The target is a LAGLIDADG homing endonuclease domain-containing protein from Candidatus Pacearchaeota, possibly just one domain of it: MKLKPSAKMKRRYLLIRGGKKDIENAILDYIGILGWANSSPYFVGQKGKEWILAVNRKELDRVKASFAVYPEKIEVIKVSGTLRGIK

The starting binder is a 123-residue nanobody: QLQLQESGPGLVKPSETLSLTCTVSGGSISSGGYLWGWIRQPPGKGLEWIGDIFVPVFADYNPSLENRVTISVDTSKNQFSLKLSSVTAADTAVYYCARPDLFEDESLEDAVRGQGTLVTVSS

The predicted pose of the binder on its target:
């Protein structure tokens, strides 16, 4: 099967220390189901206690704000425009 | 053991599209924890990152090339490819396909890669 990633959506990658469910709930609690759909979050992978999350570039600030106000600690360690750059 | 092999034309005319395929054996391109990508080395210069793909969802490209480059995947053939459009003599280089690690910080020189193939852009 031949596959091409979409070239029109720009995204950012976040390296995040926190629980996967906490990350999901933070986004849903503070920017809602429409905000979830617009941010298109995708968990790329996990190493230890850190997750790589891909989000729509246009929604990056809202996603980071949702983590900042969530009761459990969600720490954004790094943000990059490429997966190569997130490590 | 995992092996990567580049294939494609060694000579491309200016303004045309450079097209290369990487065939992967001894492992699956759908395996987690890795990226699949392309690097090149112009004559007398260092290695230059072209781009990589997290199969099959995300491709990232060197900003200097992103308007001309596409990486795609054929999972049924365990292959991924490079297309670089509108080539000039500056695109003459040895091209390598590679398997960067998703998490481990490694130099371009240390990534698992193929033997490389010279592509010359010439009239």
């Amino acid at each position: 099967m031949k596959l091409k990633p979409s070239a029109k959506m720009k995204r950012r990658y976040l390296l995040i220390r926190g629980g996967k469910k906490d990350i999901e709930n933070a986004i849903l609690d503070y920017i809602g189901i429409l905000g979830w759909a617009n941010s298109s979050p995708y968990f790329v992978g996990q190493k230890g206690k850190e997750w790589i999350l891909a989000v729509n570039r246009k929604e990056l600030d809202r996603v980071k704000a949702s983590f900042a106000v969530y009761p459990e600690k969600i720490e954004v360690i790094k943000v990059s425009g490429t997966l190569r750059g997130i490590k | 053991q995992l092996q990567l092999q580049e294939s494609g034309p060694g000579l491309v005319k200016p303004s045309e599209t450079l097209s290369l395929t990487c065939t992967v054996s001894g492992g699956s391109i759908s395996s987690g924890g890795y990226l699949w990508g392309w690097i090149r080395q112009p004559p007398g210069k260092g290695l230059e990152w072209i781009g990589d793909i997290f199969v099959p969802v995300f491709a990232d490209y060197n900003p200097s090339l992103e308007n001309r480059v596409t990486i795609s995947v054929d999972t049924s053939k365990n292959q991924f490819s490079l297309k670089l459009s509108s080539v000039t003599a500056a695109d003459t280089a040895v091209y390598y396909c590679a398997r960067p690690d998703l998490f481990e910080d490694e130099s371009l020189e240390d990534a698992v890669r193929g033997q490389g193939t010279l592509v010359t852009v010439s009239s």

The site spans target strands carrying Arg11, Tyr13, Tyr42, Val44, Lys47 and Ile52, together with helical Leu83 and Arg84 and loop residues Thr82 and Lys87. The nanobody's CDR2 starts out over the side with Tyr13 and Tyr42, and its CDR3 over the side with Lys47 and Ile52. Both loops reach target Val44 and Leu83.

All structures here are computed, and the effect of each swap is inferred from predictions rather than measured. Residues are numbered sequentially along each chain, not by an antibody scheme. Every trial alters the current lead, meaning the best binder so far.

## Trial 1

Problem: How would F58V+D101E+E104Y+D105W change the interaction with the target?

Solution: It is predicted to weaken it greatly. In the starting binder, CDR2's Phe58 nestles among target Arg11, Tyr13, Tyr42, Val44, Ala54 and Leu83, while CDR3's Glu104 forms a salt bridge with target Lys47. Valine probably underfills that pocket, and tyrosine lacks glutamate's charge. The variant cannot be placed reliably, so its contacts are unknown.

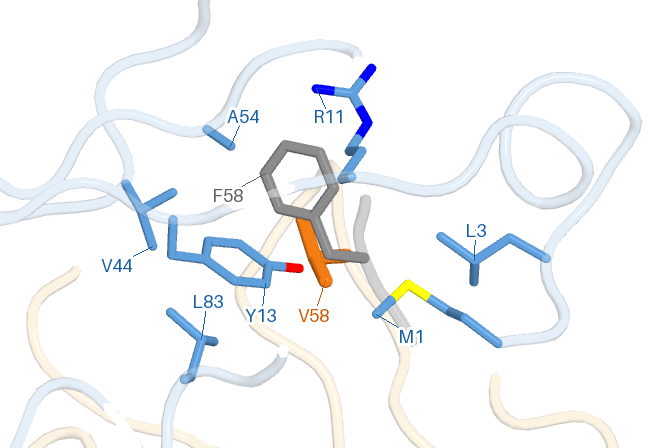
F58V near target Arg11, Tyr13, Val44 and Leu83, with the old side chain gray, the new one orange and target residues blue. These views use one predicted model apiece and draw its polar contacts as dashes; the text goes by what most predictions agree on, which may be fewer bonds.

## Trial 2

Problem: I need a binder at least as good as the current lead. Does V57M+D60I clear that bar?

Solution: No, it is predicted to fall far short. CDR2's Asp60 hydrogen-bonds to target Tyr13 and the backbone of Leu83, which isoleucine's side chain cannot do. That is a plausible cause, but Val57, against target Tyr42, changes too, and no dependable binding arrangement emerges.

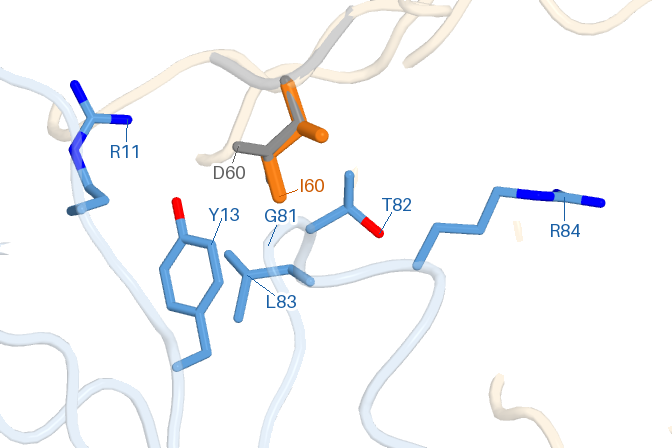
D60I, overlaid on the earlier design's pose, near target Tyr13, Thr82 and Leu83.

## Trial 3

Problem: What's the binding verdict on P100F+F103W?

Solution: Favorable: much stronger predicted binding. In CDR3, Pro100 has no lasting contact, whereas Phe100 lies against target Arg84. Trp103 keeps the old ring's contacts with target Gly45, Gln46, Lys47 and Ile52 and also reaches Leu15. Binder Leu35 gains contact with Arg84, although Glu104 loses its backbone hydrogen bond to target Lys87. The added aromatic surface probably covers the site more fully. Both swaps enter the current lead.

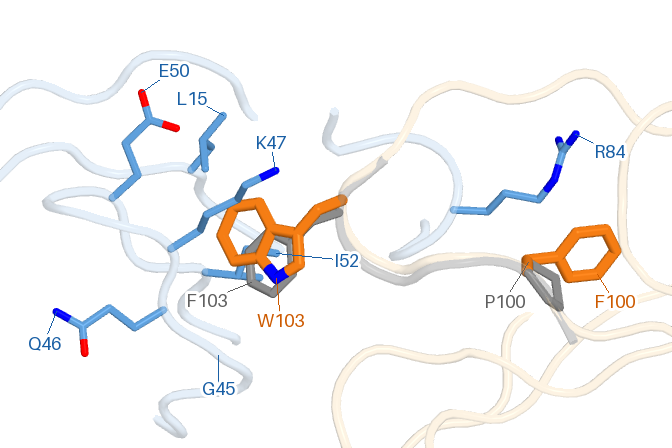
F103W and P100F with target Leu15, Lys47, Ile52 and Arg84.

## Trial 4

Problem: Is V55K+P56G+V57Y+E106D likely to make the binder stickier?

Solution: Yes, it is predicted to be stickier. In CDR2, Tyr57 replaces valine against target Tyr42, Lys55 grazes the same ring, and position 56 has no regular contact before or after. In CDR3, Asp106 gains a backbone hydrogen bond to target Arg84, and Glu104 recovers its bond to Lys87. Aromatic pairing and these bonds may outweigh the loss of Ala59's hydrogen bond and Asp60's salt bridge to target Arg11. All four swaps carry forward.

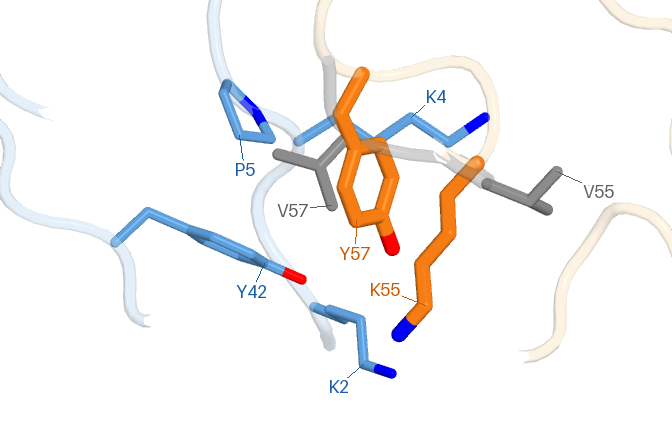
V57Y and V55K with target Lys4, Pro5 and Tyr42.

## Trial 5

Problem: If I introduce F54L+D101E+D105P+D106G, does binding go down?

Solution: Yes, predicted binding drops sharply. CDR2's Phe54 spans target Val44 and Leu83, but the smaller leucine reaches only Leu83. Binder Leu102 also leaves Val44, and CDR3 loses its backbone hydrogen bonds to target Arg84 and Lys87. Poorer hydrophobic cover and a looser loop could both contribute.

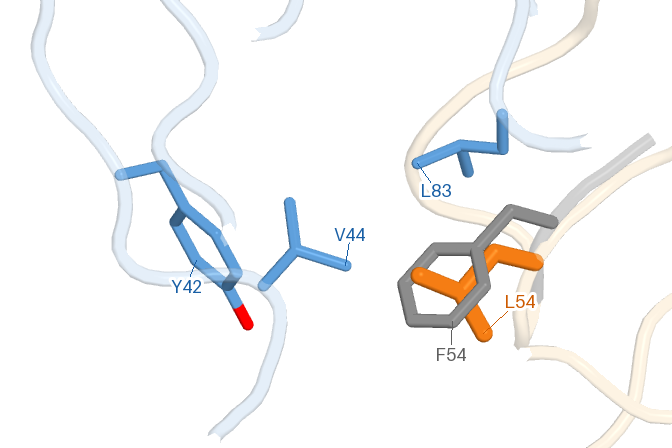
F54L with target Tyr42, Val44 and Leu83.

## Trial 6

Problem: Is F54Y+K55Q+W103F+D106P likely to hurt the interaction?

Solution: Yes, it is expected to hurt it badly. Phe103 gives up the tryptophan's contacts with target Leu15, Gly45 and Glu50, and Pro106 lacks the backbone hydrogen bond to target Arg84. Tyr54 retains the old ring's partners and Gln55 loses only a glancing touch, so the contacts point mainly toward CDR3.

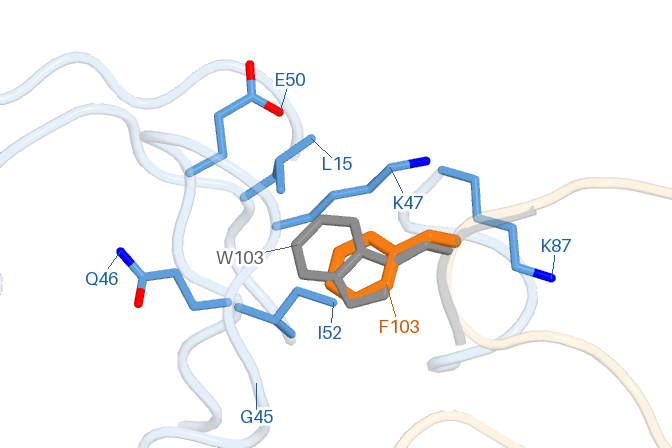
W103F with target Leu15, Gly45, Glu50 and Ile52.

## Trial 7

Problem: How would L102Y+D106L change the interaction?

Solution: It would weaken it, according to the prediction. CDR3's Tyr102 meets target Val44, Ile52 and Leu83 just as leucine does, but Leu106 loses the bond to Arg84. Elsewhere, binder Phe58 slips off target Tyr13 and Leu83, and Asp101 releases target Lys87. The bulkier tyrosine may be nudging the interface out of place.

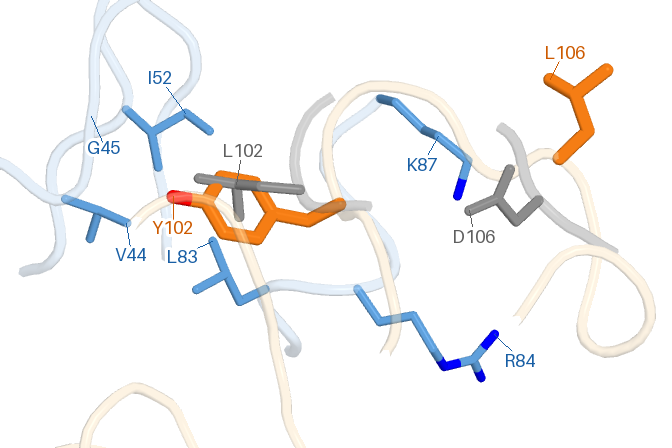
L102Y and D106L with target Val44, Ile52, Leu83 and Arg84.

## Trial 8

Problem: Does L35E+Y57V+W103F+E104D at least match the current lead?

Solution: No, its computed binding falls far short. CDR1's Glu35 gains a salt bridge with target Lys87 but leaves Arg84. Val57 misses target Tyr42, and Phe103 misses target Leu15 and Glu50. Asp104 still pairs with target Lys47 but drops the backbone bond to Lys87. An extra charge pair apparently cannot repay these losses.

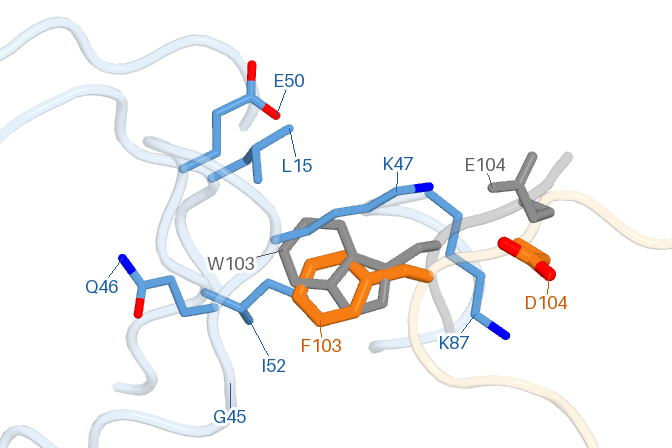
W103F and E104D with target Leu15, Lys47, Ile52 and Lys87.

## Trial 9

Problem: What's the verdict on Y57H+F58W?

Solution: Unfavorable: much weaker predicted binding. Both CDR2 positions keep their partners, while His57 adds a hydrogen bond to target Tyr42 and Trp58 adds one to target Tyr13. The contacts do not explain the decline, a reminder that extra hydrogen bonds need not mean a better fit.

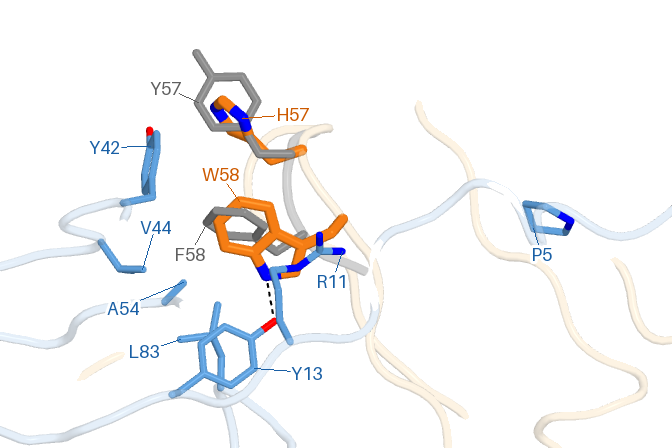
F58W and Y57H with target Arg11, Tyr13, Tyr42 and Val44.

## Trial 10

Problem: Is K55S+F58W+D60T+E104Y likely to make the binder stickier?

Solution: No, it is predicted to be far less sticky, and its position on the target is uncertain. Trp58 enlarges a ring that is already closely surrounded, Thr60 removes the carboxylate that bonds to target Tyr13 and Leu83, and Tyr104 removes the charge facing target Lys47. Any of these could matter.

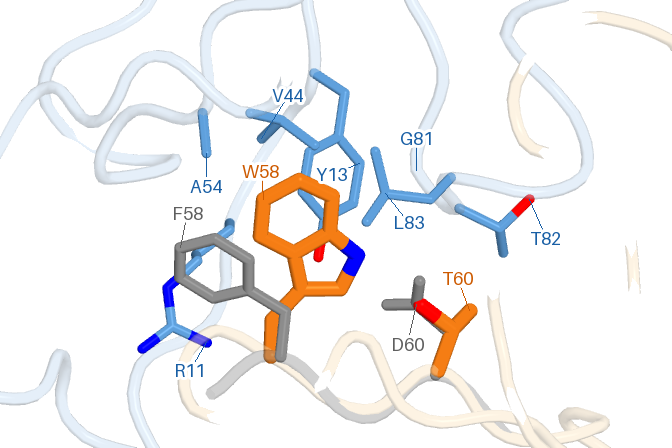
F58W and D60T, overlaid on the earlier design's pose, near target Arg11, Tyr13 and Leu83.

## Trial 11

Problem: If I introduce F54Y+Y57R+W103F+D106E, does binding go down?

Solution: Yes, modelled binding drops steeply. Tyr54 keeps its contacts, and Arg57 adds a hydrogen bond to target Tyr42. However, Phe103 again loses target Leu15, Gly45 and Glu50, and binder positions 104 and 106 lose their backbone bonds. The resemblance to trial 6 suggests a poorly seated CDR3, though both trials also share F54Y.

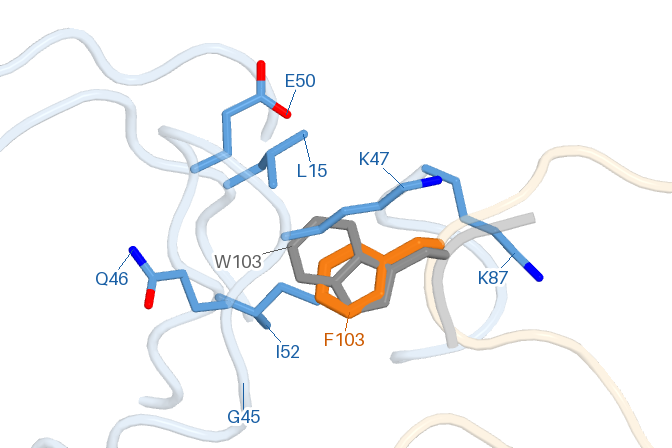
W103F with target Leu15, Gln46, Lys47 and Ile52.

## Trial 12

Problem: Would L35I+F54L+D60A+D105N hurt the interaction?

Solution: Yes, the predicted harm is large, and no trustworthy complex emerges. In the current lead, Leu35, Phe54 and Asp60 all converge on target Leu83, while Asp105 only brushes target Lys87. Reshaping both hydrophobic side chains and removing the aspartate's hydrogen bonds probably undoes the fit around Leu83.

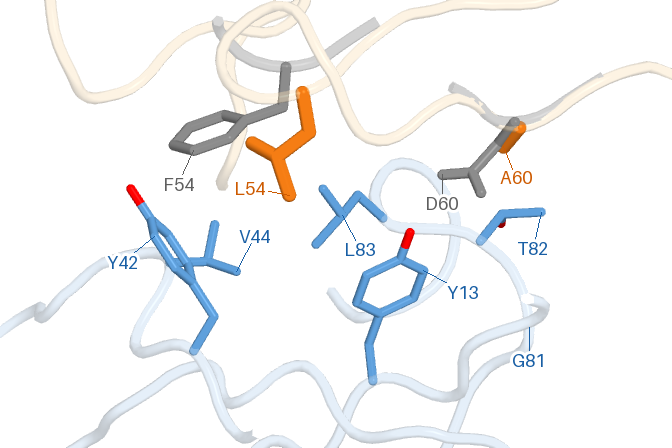
D60A and F54L, overlaid on the earlier design's pose, near target Tyr13, Val44 and Leu83.

## Trial 13

Problem: How would F54R+D106S change the interaction?

Solution: It is expected to weaken it severely. Phe54 covers target Val44 and Leu83, a nonpolar patch where burying arginine's charge is probably costly. The backbone bond from Asp106 to target Arg84 may suffer too, but the variant's placement is too uncertain to tell.

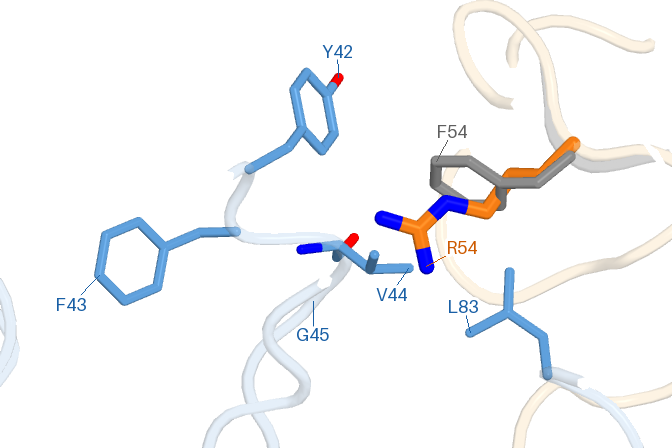
F54R, overlaid on the earlier design's pose, near target Tyr42, Val44 and Leu83.

## Trial 14

Problem: Does L35R+F58Y+D105E+L108V clear the bar set by the current lead?

Solution: No, it is predicted to miss by a wide margin, with no reliable new contacts to inspect. Arg35 would bring positive charge to where leucine meets target Leu83 and Arg84, and Tyr58 would add a hydroxyl to Phe58's pocket. These seem likelier causes than the swaps at 105 and 108, which only skim the target.

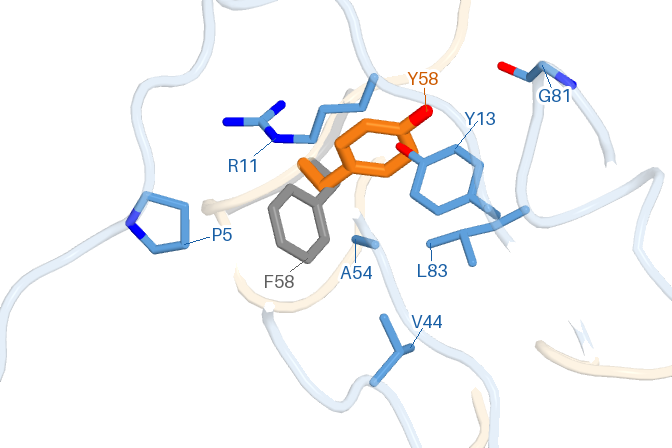
F58Y, overlaid on the earlier design's pose, near target Arg11, Tyr13, Ala54 and Leu83.

## Trial 15

Problem: What's the binding verdict on Y57R+F100V?

Solution: Unfavorable: far weaker computed binding. Arg57 still rests against target Tyr42, but Val100 no longer reaches target Arg84. Binder Phe58, Asp101 and Leu102 also lose contact with target Leu83, Lys87 and Val44, respectively. One or both of the removed rings may help hold the wider interface in position.

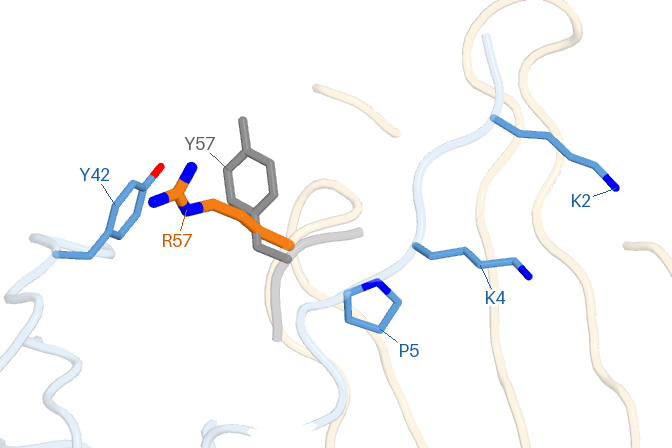
Y57R with target Lys4, Pro5 and Tyr42.

## Trial 16

Problem: Is L35D+F54L+F58Y+S107E likely to make the binder stickier?

Solution: No, it is modelled as much less sticky and finds no convincing orientation. Binder Leu35, Phe54 and Phe58 all touch target Leu83, whereas Ser107 sits at the fringe. Adding a charge and a hydroxyl to that hydrophobic cluster while removing a ring plausibly breaks it up.

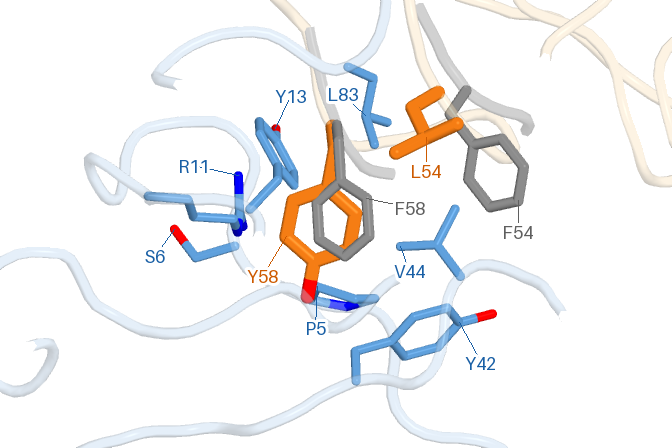
F58Y and F54L, overlaid on the earlier design's pose, near target Tyr13, Tyr42, Val44 and Leu83.

## Trial 17

Problem: If I introduce Y57F+D60M, does binding go down?

Solution: Yes, predicted binding falls heavily, leaving the bound geometry unresolved. Phe57 preserves a ring that could face target Tyr42, but methionine cannot reproduce Asp60's hydrogen bonds to target Tyr13 and Leu83. D60M is the likelier cause, consistent with the other variants that replace this aspartate.

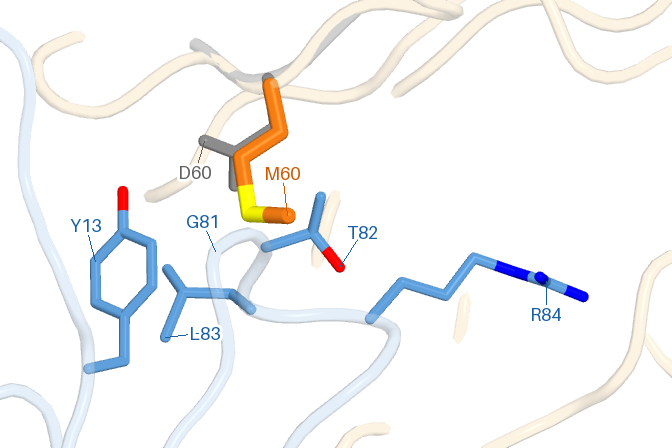
D60M, overlaid on the earlier design's pose, near target Tyr13, Thr82 and Leu83.

## Trial 18

Problem: Is F100D+D106Q+S107E+L108I likely to hurt the interaction?

Solution: Yes, it is predicted to hurt it. Asp100 trades the ring's contact with target Arg84 for salt bridges to Arg84 and Lys87. Further along CDR3, Gln106 loses the backbone bond to Arg84, Glu107 finds no lasting partner, and Ile108 remains marginal. The new charge pairs apparently do not make up for what is lost.

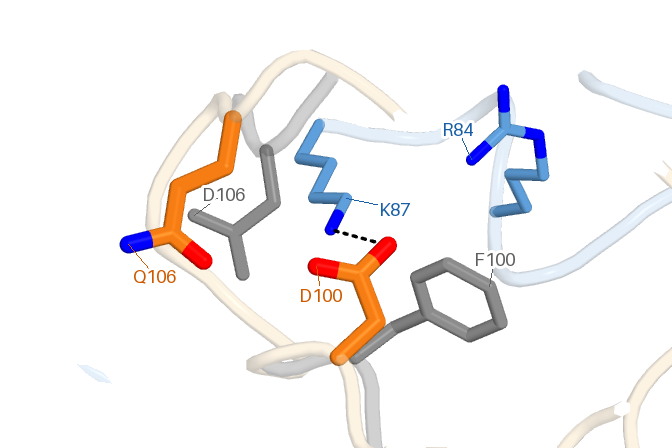
F100D and D106Q with target Arg84 and Lys87.

## The resulting design

The best design is the one from trial 4, carrying V55K+P56G+V57Y+P100F+F103W+E106D. It is predicted to bind far better than the start, with moderate confidence in the modelled interface.

Its sequence is: QLQLQESGPGLVKPSETLSLTCTVSGGSISSGGYLWGWIRQPPGKGLEWIGDIFKGYFADYNPSLENRVTISVDTSKNQFSLKLSSVTAADTAVYYCARFDLWEDDSLEDAVRGQGTLVTVSS

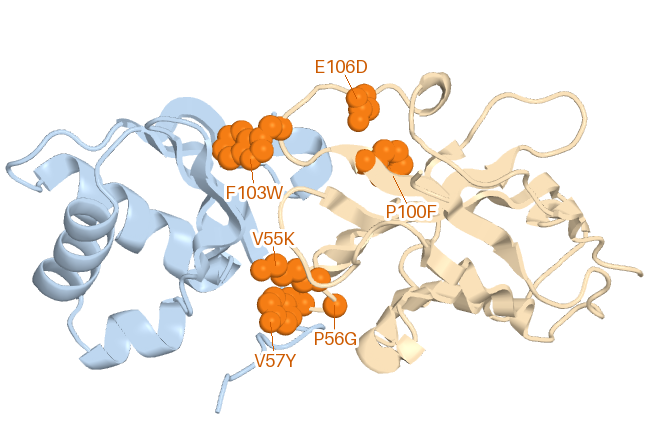
The whole final complex, with the target pale blue, the binder pale orange and side chains that differ from the start as orange spheres.

## What the target wants

No swap is tested alone, so each preference is inferred from combinations. The predictions favor a hydrophobic core of binder Leu35, Phe54, Phe58 and Leu102 around target Leu83 and Val44. Beside it, they favor Asp60, whose short carboxylate side chain bonds to target Tyr13 and the Leu83 backbone.

Around that core, they favor aromatic side chains: Tyr57 against target Tyr42, Phe100 against target Arg84, and Trp103 stretching from target Lys47 to Leu15. In CDR3, they also favor Glu104 paired with Lys47, and backbone hydrogen bonds from Asp101 and Glu104 to target Lys87 and from Asp106 to Arg84.

The predictions argue against replacing Asp60, altering the rings at 54 and 58, putting charge into the hydrophobic core, or shrinking the side chains at 100 and 103. On this target, they favor keeping a close hydrophobic fit over trading it for an extra salt bridge or hydrogen bond.